# A nanobody against an AMP-dependent synthetase and ligase

The target was a protein annotated as an AMP-dependent synthetase and ligase, possibly a single domain of it. Its binding site combined strands, helical segments and adjoining loops, and the binder was a nanobody.

Target sequence: MKPIEIHREQPAQHEAMIQLYLDPTLDWFRGHFPVQPLLPGVAQIDWVMHYAQTLLAPGWSFSSIEMVKFQFPLQPGNTLLLKINWDEKKHLLTFRYDLDTHNGSEGQTASQGKIKLCR

Starting nanobody: QWQLVESGGGLVQAGGSLRLSCTASGFTFSILILGWYRQTAGNEREWVAWIFQGGGTSYADSVKGRFTISRDNAKNTVYLQMNSLKPEDTAVYYCAAYDLGKIGEEIQLYWGQGTPVTVSS

Co-folded model of the target and the binder:
């Protein structure tokens, strides 16, 4: 269950930036409230782990969530900017999802967090 | 009221197998990250395994290749299949869940009551 990836960049070995589109047909929107479909927090964590393990920290596994804040609801049709940083010495993955707005306003931070990995 | 209820612990000889189960109620099961921890006397709880809704798994190095975590969303149950058991696996095993459901709420790690496992040599 993956979003549509619009664009990805890896500006450094330990940094990734991914632009994602929340296709209204994503299975994550089914049954997560038919009246008001919202992206669950677990989907956001799952996608961070996918990109981190692919791009930044191959061979490392999810161990614990050190911190996460879900600050703004993510809905079908939203575009997101995901930024991930890997600190191998601290075994720490940090991430932020920003809502991508097209009208010149600053992007709203939707969520952010720190995930501990282990090998 | 939520519950995480473990079962399947017991006494087993080294080299043997056990399957632990944990049934969750009072949660939206499909959005949980589910896992297992274990604890020996005098030590902090040690992480064992996690499973995500999509089937992605992670394991502590000490159990890789011997333990398999799985989930059955229809039964609201997570399992830990433990094979090739060693005396060092003796511990109280705890079901654990991250509930990542609500905006503005602090994330919580939820715990079961624990099920003891003893591996004799």
């Amino acid at each position: 269950m993956k979003p549509i990836e619009i664009h990805r960049e890896q500006p450094a070995q330990h940094e990734a930036m991914i632009q994602l589109y929340l296709d209204p047909t994503l299975d994550w929107f089914r049954g997560h409230f038919p009246v008001q479909p919202l992206l669950p927090g677990v989907a956001q964590i799952d996608w961070v782990m996918h990109y981190a393990q692919t791009l930044l920290a191959p061979g490392w596994s999810f161990s614990s969530i050190e911190m996460v804040k879900f600050q703004f609801p993510l809905q079908p049709g939203n575009t997101l900017l995901l930024k991930i940083n890997w600190d191998e010495k601290k075994h720490l993955l940090t991430f932020r999802y920003d809502l991508d707005t097209h009208n010149g306003s600053e992007g709203q931070t939707a969520s952010q967090g720190k995930i501990k990995l282990c090998r | 009221q939520w519950q995480l209820v473990e079962s399947g612990g017991g006494l087993v000889q080294a080299g043997g197998s056990l399957r632990l189960s944990c049934t969750a109620s009072g949660f939206t099961f499909s959005i949980l990250i589910l896992g297992w921890y274990r604890q020996t006397a005098g030590n902090e709880r040690e992480w064992v395994a996690w499973i995500f809704q999509g089937g992605g798994t992670s394991y502590a190095d000490s159990v890789k290749g011997r333990f398999t975590i799985s989930r059955d969303n229809a039964k609201n149950t997570v399992y830990l299949q433990m094979n090739s058991l060693k005396p060092e696996d003796t511990a109280v095993y705890y079901c654990a869940a991250y509930d990542l459901g609500k905006i503005g709420e602090e994330i919580q790690l939820y715990w079961g009551q624990g099920t003891p496992v003893t591996v004799s040599s």

All structures and outcomes were computed from models of the interface, and none was measured. Numbering runs sequentially along each chain, without an antibody scheme. Each round modified the best design so far, called the template.

## Round 1

Binder tryptophan 50 was changed to asparagine and glycine 104 to tryptophan. Trp50, in CDR2, had lain against target Phe62 and Ser63, hydrogen-bonding to the latter's backbone; Gly104, in CDR3, had shared a backbone hydrogen bond with target Phe70. The predicted outcome for binding was a steep decline. The nanobody could not be placed reliably, so contacts offered no explanation.

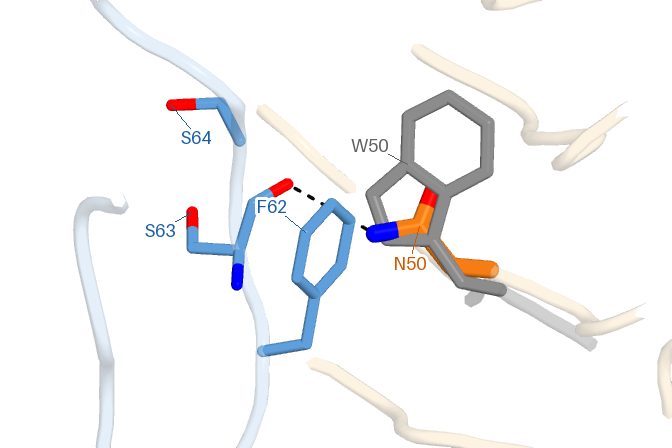
Tryptophan 50 (gray) to asparagine (orange), with target Phe62, Ser63 and Ser64 in blue. Each close-up shows one of several predicted models, with close polar atoms joined by dashes; the text counts only contacts that most of the models share.

## Round 2

In CDR1, isoleucine 31, which touched target Pro40 and Val42, was changed to tyrosine. Predicted affinity rose, and the variant became the template. Tyr31 rested on target Pro40 and His32 and hydrogen-bonded to the histidine. A ring bearing a hydroxyl probably suited this partly polar patch.

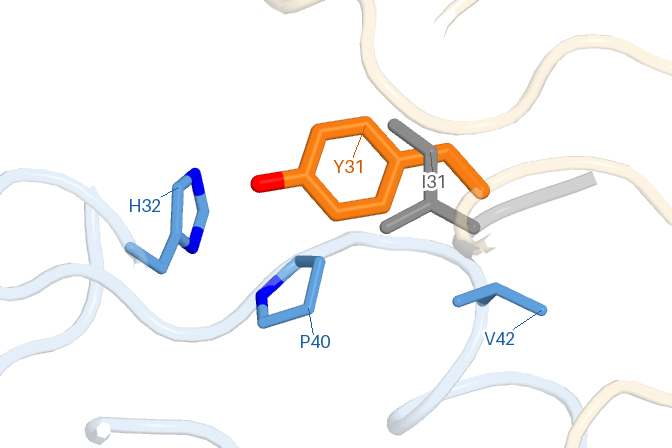
Isoleucine 31 to tyrosine, with target His32, Pro40 and Val42.

## Round 3

In CDR3, tyrosine 98 was changed to valine and isoleucine 103 to phenylalanine. Tyr98 had contacted target Phe62, Ser64 and Ile65, hydrogen-bonding to the Ile65 backbone, while Ile103 had touched target Phe70. Following these substitutions, the target was predicted to be bound far more weakly. No dependable binding geometry emerged, and neither substitution could be blamed alone.

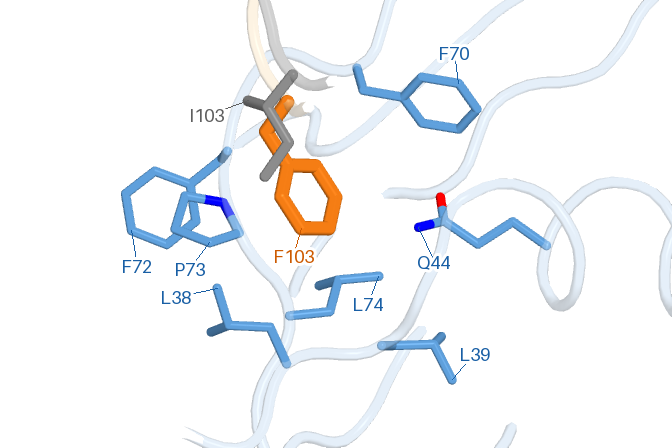
Isoleucine 103 to phenylalanine, near target Leu38, Phe70, Phe72 and Pro73.

## Round 4

Glutamine 53 in CDR2, which touched target Trp28, was changed to glycine, and isoleucine 107 in CDR3, which touched target Val68 and Phe70, to valine. Binding was expected to increase, and both substitutions entered the template.

Val107 kept those contacts and added a backbone hydrogen bond with target Val68. Gly53 only grazed the target, but binder Gly54 gained a hydrogen bond from its backbone to target Asp46. Smaller side chains may have let the loops settle closer, although their contributions were not separated.

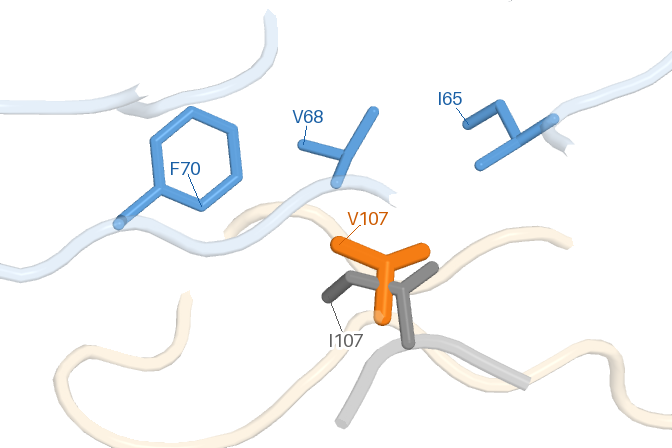
Isoleucine 107 to valine, with target Ile65, Val68 and Phe70.

## Round 5

Binder phenylalanine 52, which lay on target Met49 and Phe62, was changed to tyrosine, and valine 107, on target Val68 and Phe70, to tryptophan. The computed effect on affinity was detrimental. Tyr52 kept its packing and hydrogen-bonded to the target Phe62 backbone. Trp107 touched target Ile65 and Val68 but lacked the backbone bond to Val68, a plausible though unisolated cause.

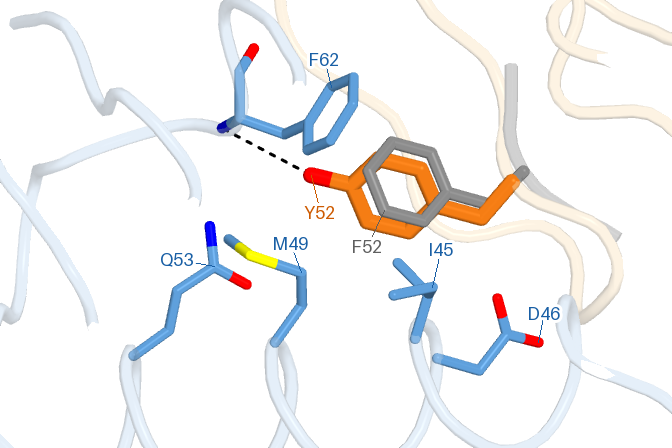
Phenylalanine 52 to tyrosine, near target Asp46, Met49 and Phe62.

## Round 6

In CDR1, serine 30, which only brushed target Trp28 and Val42, was changed to isoleucine. According to the prediction, the binder held the target about as well, and the template stood. Ile30 scarcely reached target Val42, and probably buried too little surface to matter.

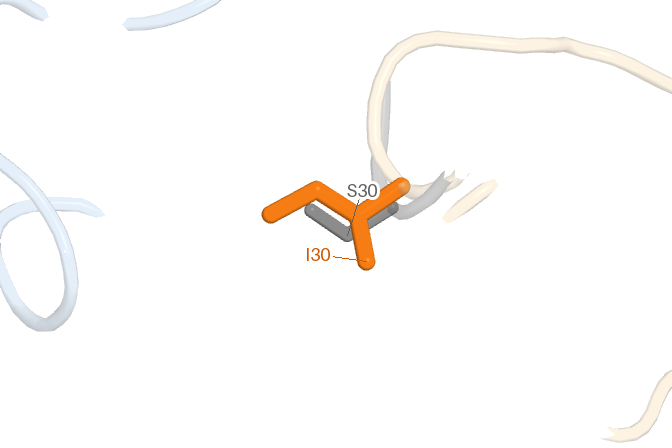
Serine 30 to isoleucine, with no target residue near enough to draw.

## Round 7

Binder tyrosine 31, resting on target Pro40 in this template, was changed to proline. The modelled outcome was a large decline in binding. Pro31 merely skimmed target Val42, while binder Ile33 lost contact with target Ile45 and binder Gly54 its bond to target Asp46. Losing the aromatic ring and constraining the loop backbone may both have contributed.

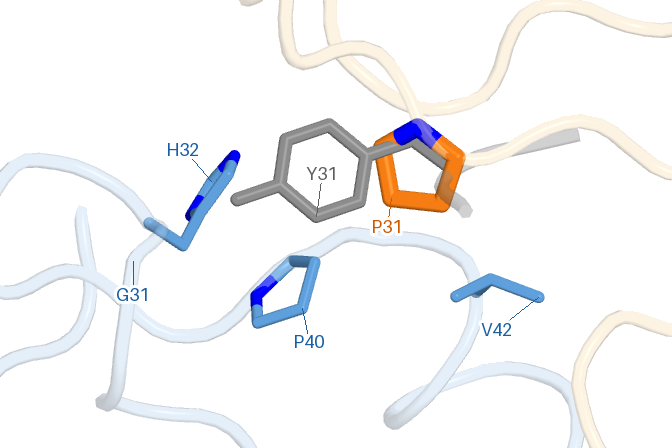
Tyrosine 31 to proline, with target Gly31, His32, Pro40 and Val42.

## Round 8

Binder serine 30, at the fringe of target Trp28 and Val42, was changed to methionine. Predicted affinity stayed about level, and serine was retained. Met30 did pack against target Trp28, but the cost of ordering a flexible side chain may have offset the contact.

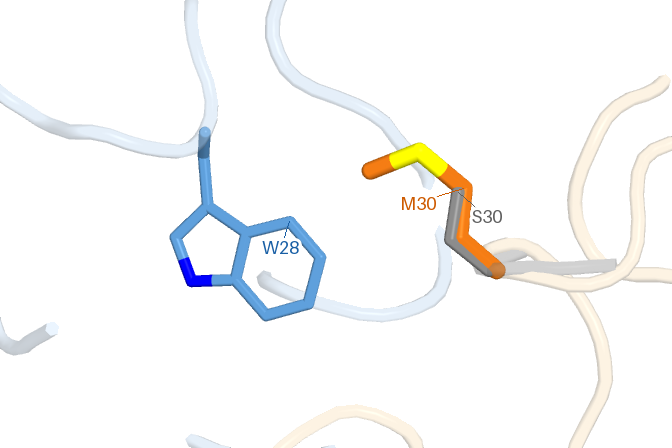
Serine 30 to methionine, with target Trp28.

## Round 9

Binder isoleucine 103, lying against target Phe70, Gln71 and Pro73, was changed to leucine. The target was predicted to be bound about as well as by the template, which was kept. Leu103 preserved these contacts and added target Phe72, suggesting a surface indifferent to where the side chain branched.

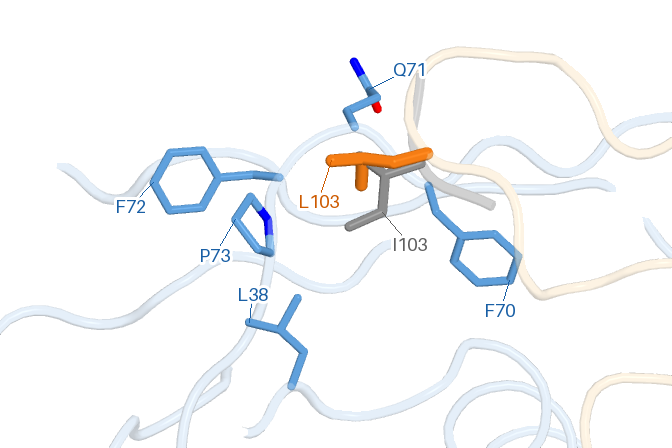
Isoleucine 103 to leucine, near target Phe70, Gln71, Phe72 and Pro73.

## Round 10

In CDR3, leucine 100 was changed to alanine. The leucine had touched target Gly41, Val42, Ile45 and Phe70 and shared a backbone hydrogen bond with Gly41. Binding was expected to increase, and the variant became the template.

Ala100 packed only against target Val42 and Phe70, but its backbone now bonded to that of Val42 as well as Gly41. The small methyl group probably allowed a better approach to the start of this helix, where backbone amides commonly lack partners.

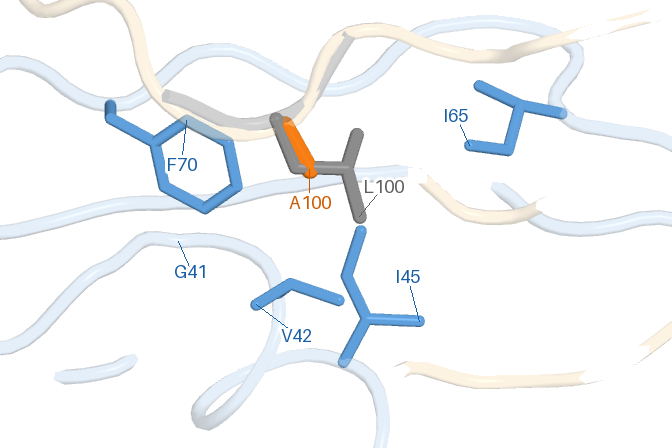
Leucine 100 to alanine, near target Gly41, Val42, Ile45 and Phe70.

## Round 11

On the new template, binder serine 30, still marginal to target Trp28 and Val42, was again changed to isoleucine. No appreciable effect on affinity was predicted, and serine stayed. Ile30 made equally faint contacts, consistent with a position on the rim of the interface.

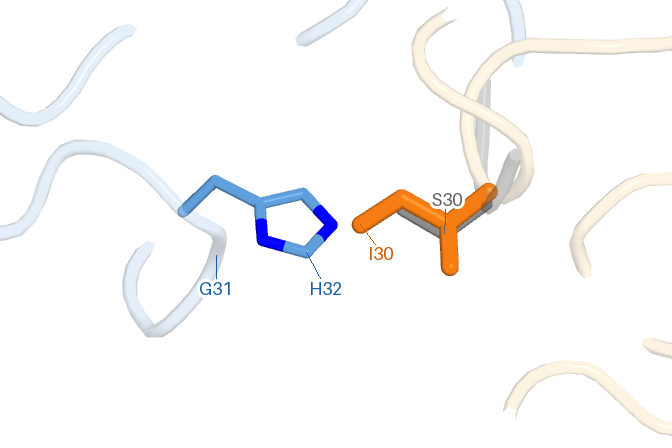
Serine 30 to isoleucine, with target Gly31 and His32.

## Round 12

Binder tryptophan 50 was changed to isoleucine and glycine 53 to phenylalanine. Trp50 had touched target Phe62 and hydrogen-bonded to the Ser63 backbone; Gly53 had grazed target Trp28, Val42 and Asp46. According to the prediction, the pair made the binder far worse at holding the target.

Ile50 still met target Phe62 but could not replace the indole's hydrogen bond. Phe53 lay on target Trp28, and binder Gly54 lost its bond to target Asp46. Either substitution might have contributed.

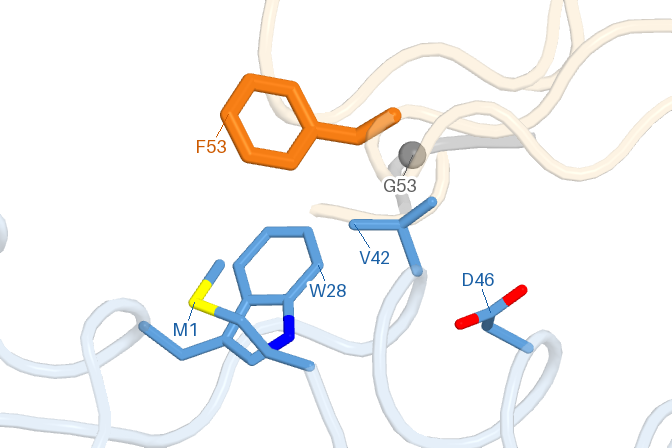
Glycine 53 to phenylalanine, with target Met1, Trp28, Val42 and Asp46.

## Round 13

Binder phenylalanine 52, on target Met49 and Phe62, was changed to isoleucine, and glycine 54, whose backbone bonded to target Asp46, to aspartate. The predicted outcome was a sharp decline in binding. Those contacts survived, and Asp54 hydrogen-bonded to the target Met1 backbone, but its carboxylate sat close to target Asp46. Charge repulsion was a likely cause, although Ile52 could not be excluded.

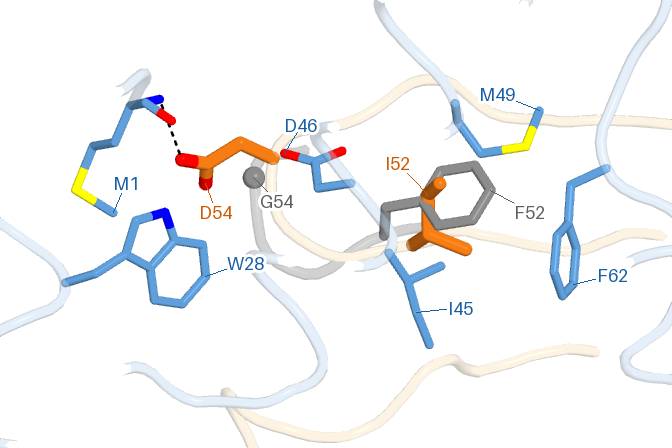
Phenylalanine 52 to isoleucine and glycine 54 to aspartate, near target Met1, Asp46, Met49 and Phe62.

## Round 14

Binder tyrosine 31, against target His32, Pro40 and Val42, was changed to lysine, and glycine 53, lightly touching target Trp28, Val42 and Asp46, to glutamate. Predicted affinity fell steeply. Lys31 retained only target His32, Glu53 met target Trp28, and binder Gly54 lost its bond to target Asp46. Reduced packing and an acid near that aspartate were both possible causes.

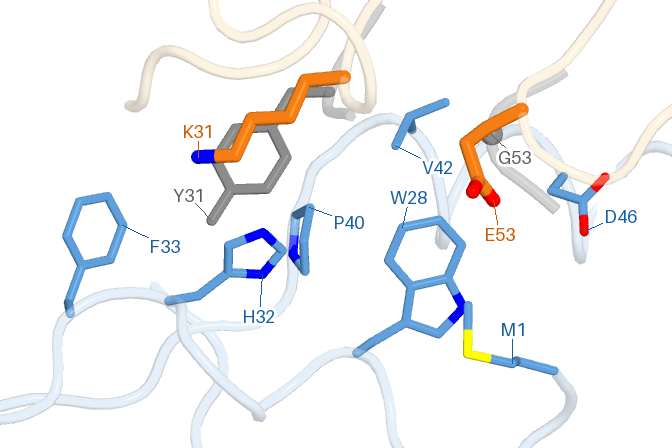
Tyrosine 31 to lysine and glycine 53 to glutamate, near target Trp28, His32, Pro40 and Asp46.

## Round 15

Binder isoleucine 103, on target Phe70, Gln71 and Pro73, was changed to valine. The target was predicted to be bound about equally well, so the template remained. Val103 exchanged target Phe70 for Phe72, again suggesting tolerance of different aliphatic shapes.

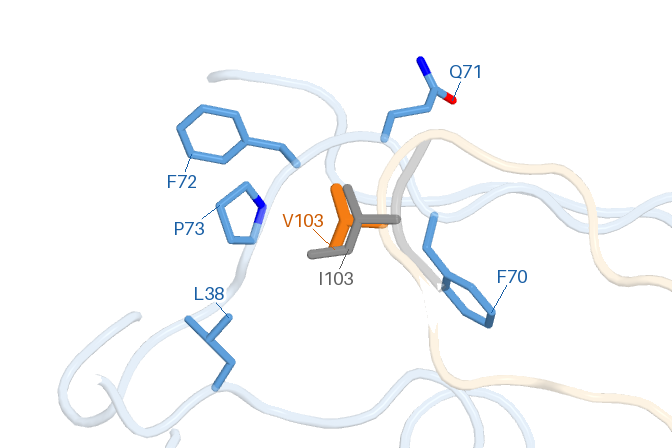
Isoleucine 103 to valine, near target Phe70, Gln71, Phe72 and Pro73.

## Round 16

Binder alanine 100, packed against target Val42 and Phe70 and backbone-bonded to Gly41 and Val42, was changed to aspartate. Binding was expected to decrease greatly. Asp100 still hydrogen-bonded to those backbones, but its packing shifted to target Pro40 and Gly41, and binder Gly54 lost its bond to target Asp46. Stripping water from a carboxylate in these largely nonpolar surroundings was probably costly.

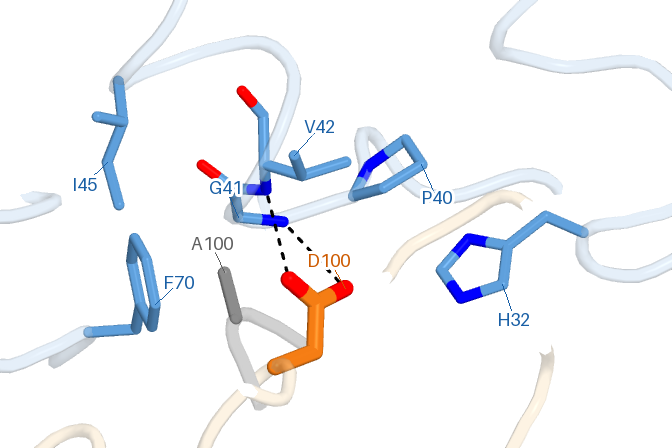
Alanine 100 to aspartate, near target Pro40, Gly41, Val42 and Phe70.

## Round 17

Binder glycine 53, in slight contact with target Trp28, Val42 and Asp46, was changed to tyrosine. Essentially no effect on affinity was expected, and glycine was kept. Tyr53 lay against target Trp28, perhaps compensating for the lost bond between binder Gly54 and target Asp46. This tolerance of a ring pointed indirectly to Ile50 as the main liability in round 12.

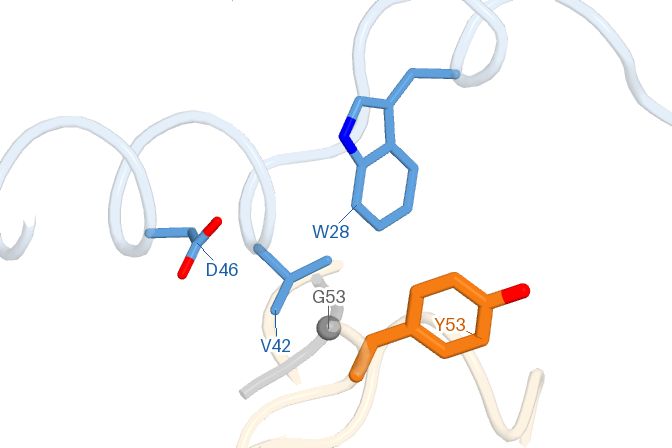
Glycine 53 to tyrosine, with target Trp28, Val42 and Asp46.

## Round 18

Binder phenylalanine 52, on target Met49 and Phe62, was changed to glutamine, and glycine 54, bonded to target Asp46, to arginine. According to the prediction, the binder held the target about as firmly, and the template stood.

Gln52 kept target Met49 and hydrogen-bonded to Asp46 but left Phe62. Arg54 preserved the backbone bond, touched target Trp28 and formed a salt bridge with target Asp27. Polar gains may have balanced the lost aromatic packing.

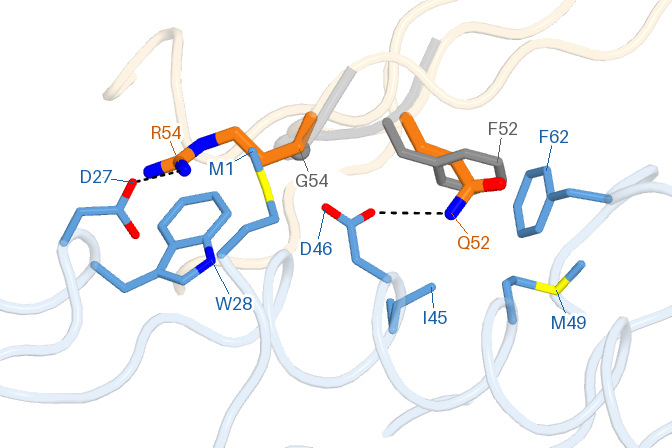
Phenylalanine 52 to glutamine and glycine 54 to arginine, near target Asp27, Trp28, Asp46 and Met49.

## The final design

The best design was the template from round 10, carrying Tyr31, Gly53, Ala100 and Val107. It was predicted to bind far better than the starting nanobody, with a confidently modelled interface.

Final sequence: QWQLVESGGGLVQAGGSLRLSCTASGFTFSYLILGWYRQTAGNEREWVAWIFGGGGTSYADSVKGRFTISRDNAKNTVYLQMNSLKPEDTAVYYCAAYDAGKIGEEVQLYWGQGTPVTVSS

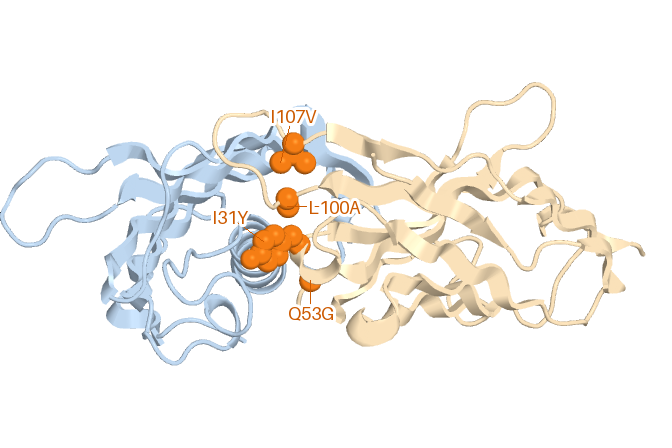
The final complex, with the target pale blue, the binder pale orange and side chains differing from the start as orange spheres.

## What the target wants from a binder

The predictions favored nonpolar packing combined with hydrogen bonds to the target's backbone. Binder Trp50 and Tyr98 supplied both along the target strand from Phe62 to Ile65, while binder Gly104 and Val107 paired with the backbone at target Phe70 and Val68. These binder positions were varied only in double substitutions, so their individual requirements remained inferences.

Single substitutions favored tyrosine at binder position 31, against target His32 and Pro40, and a small, uncharged alanine at 100, beside target Gly41 and Val42. Binder position 103 accepted isoleucine, leucine or valine, 53 accepted glycine or tyrosine, and 30 mattered little.

The predictions argued against proline at binder position 31 and aspartate at 100. Less directly, they discouraged removing the aromatic rings at 50 and 98, adding bulk at 104 or 107, and placing acidic side chains near target Asp46.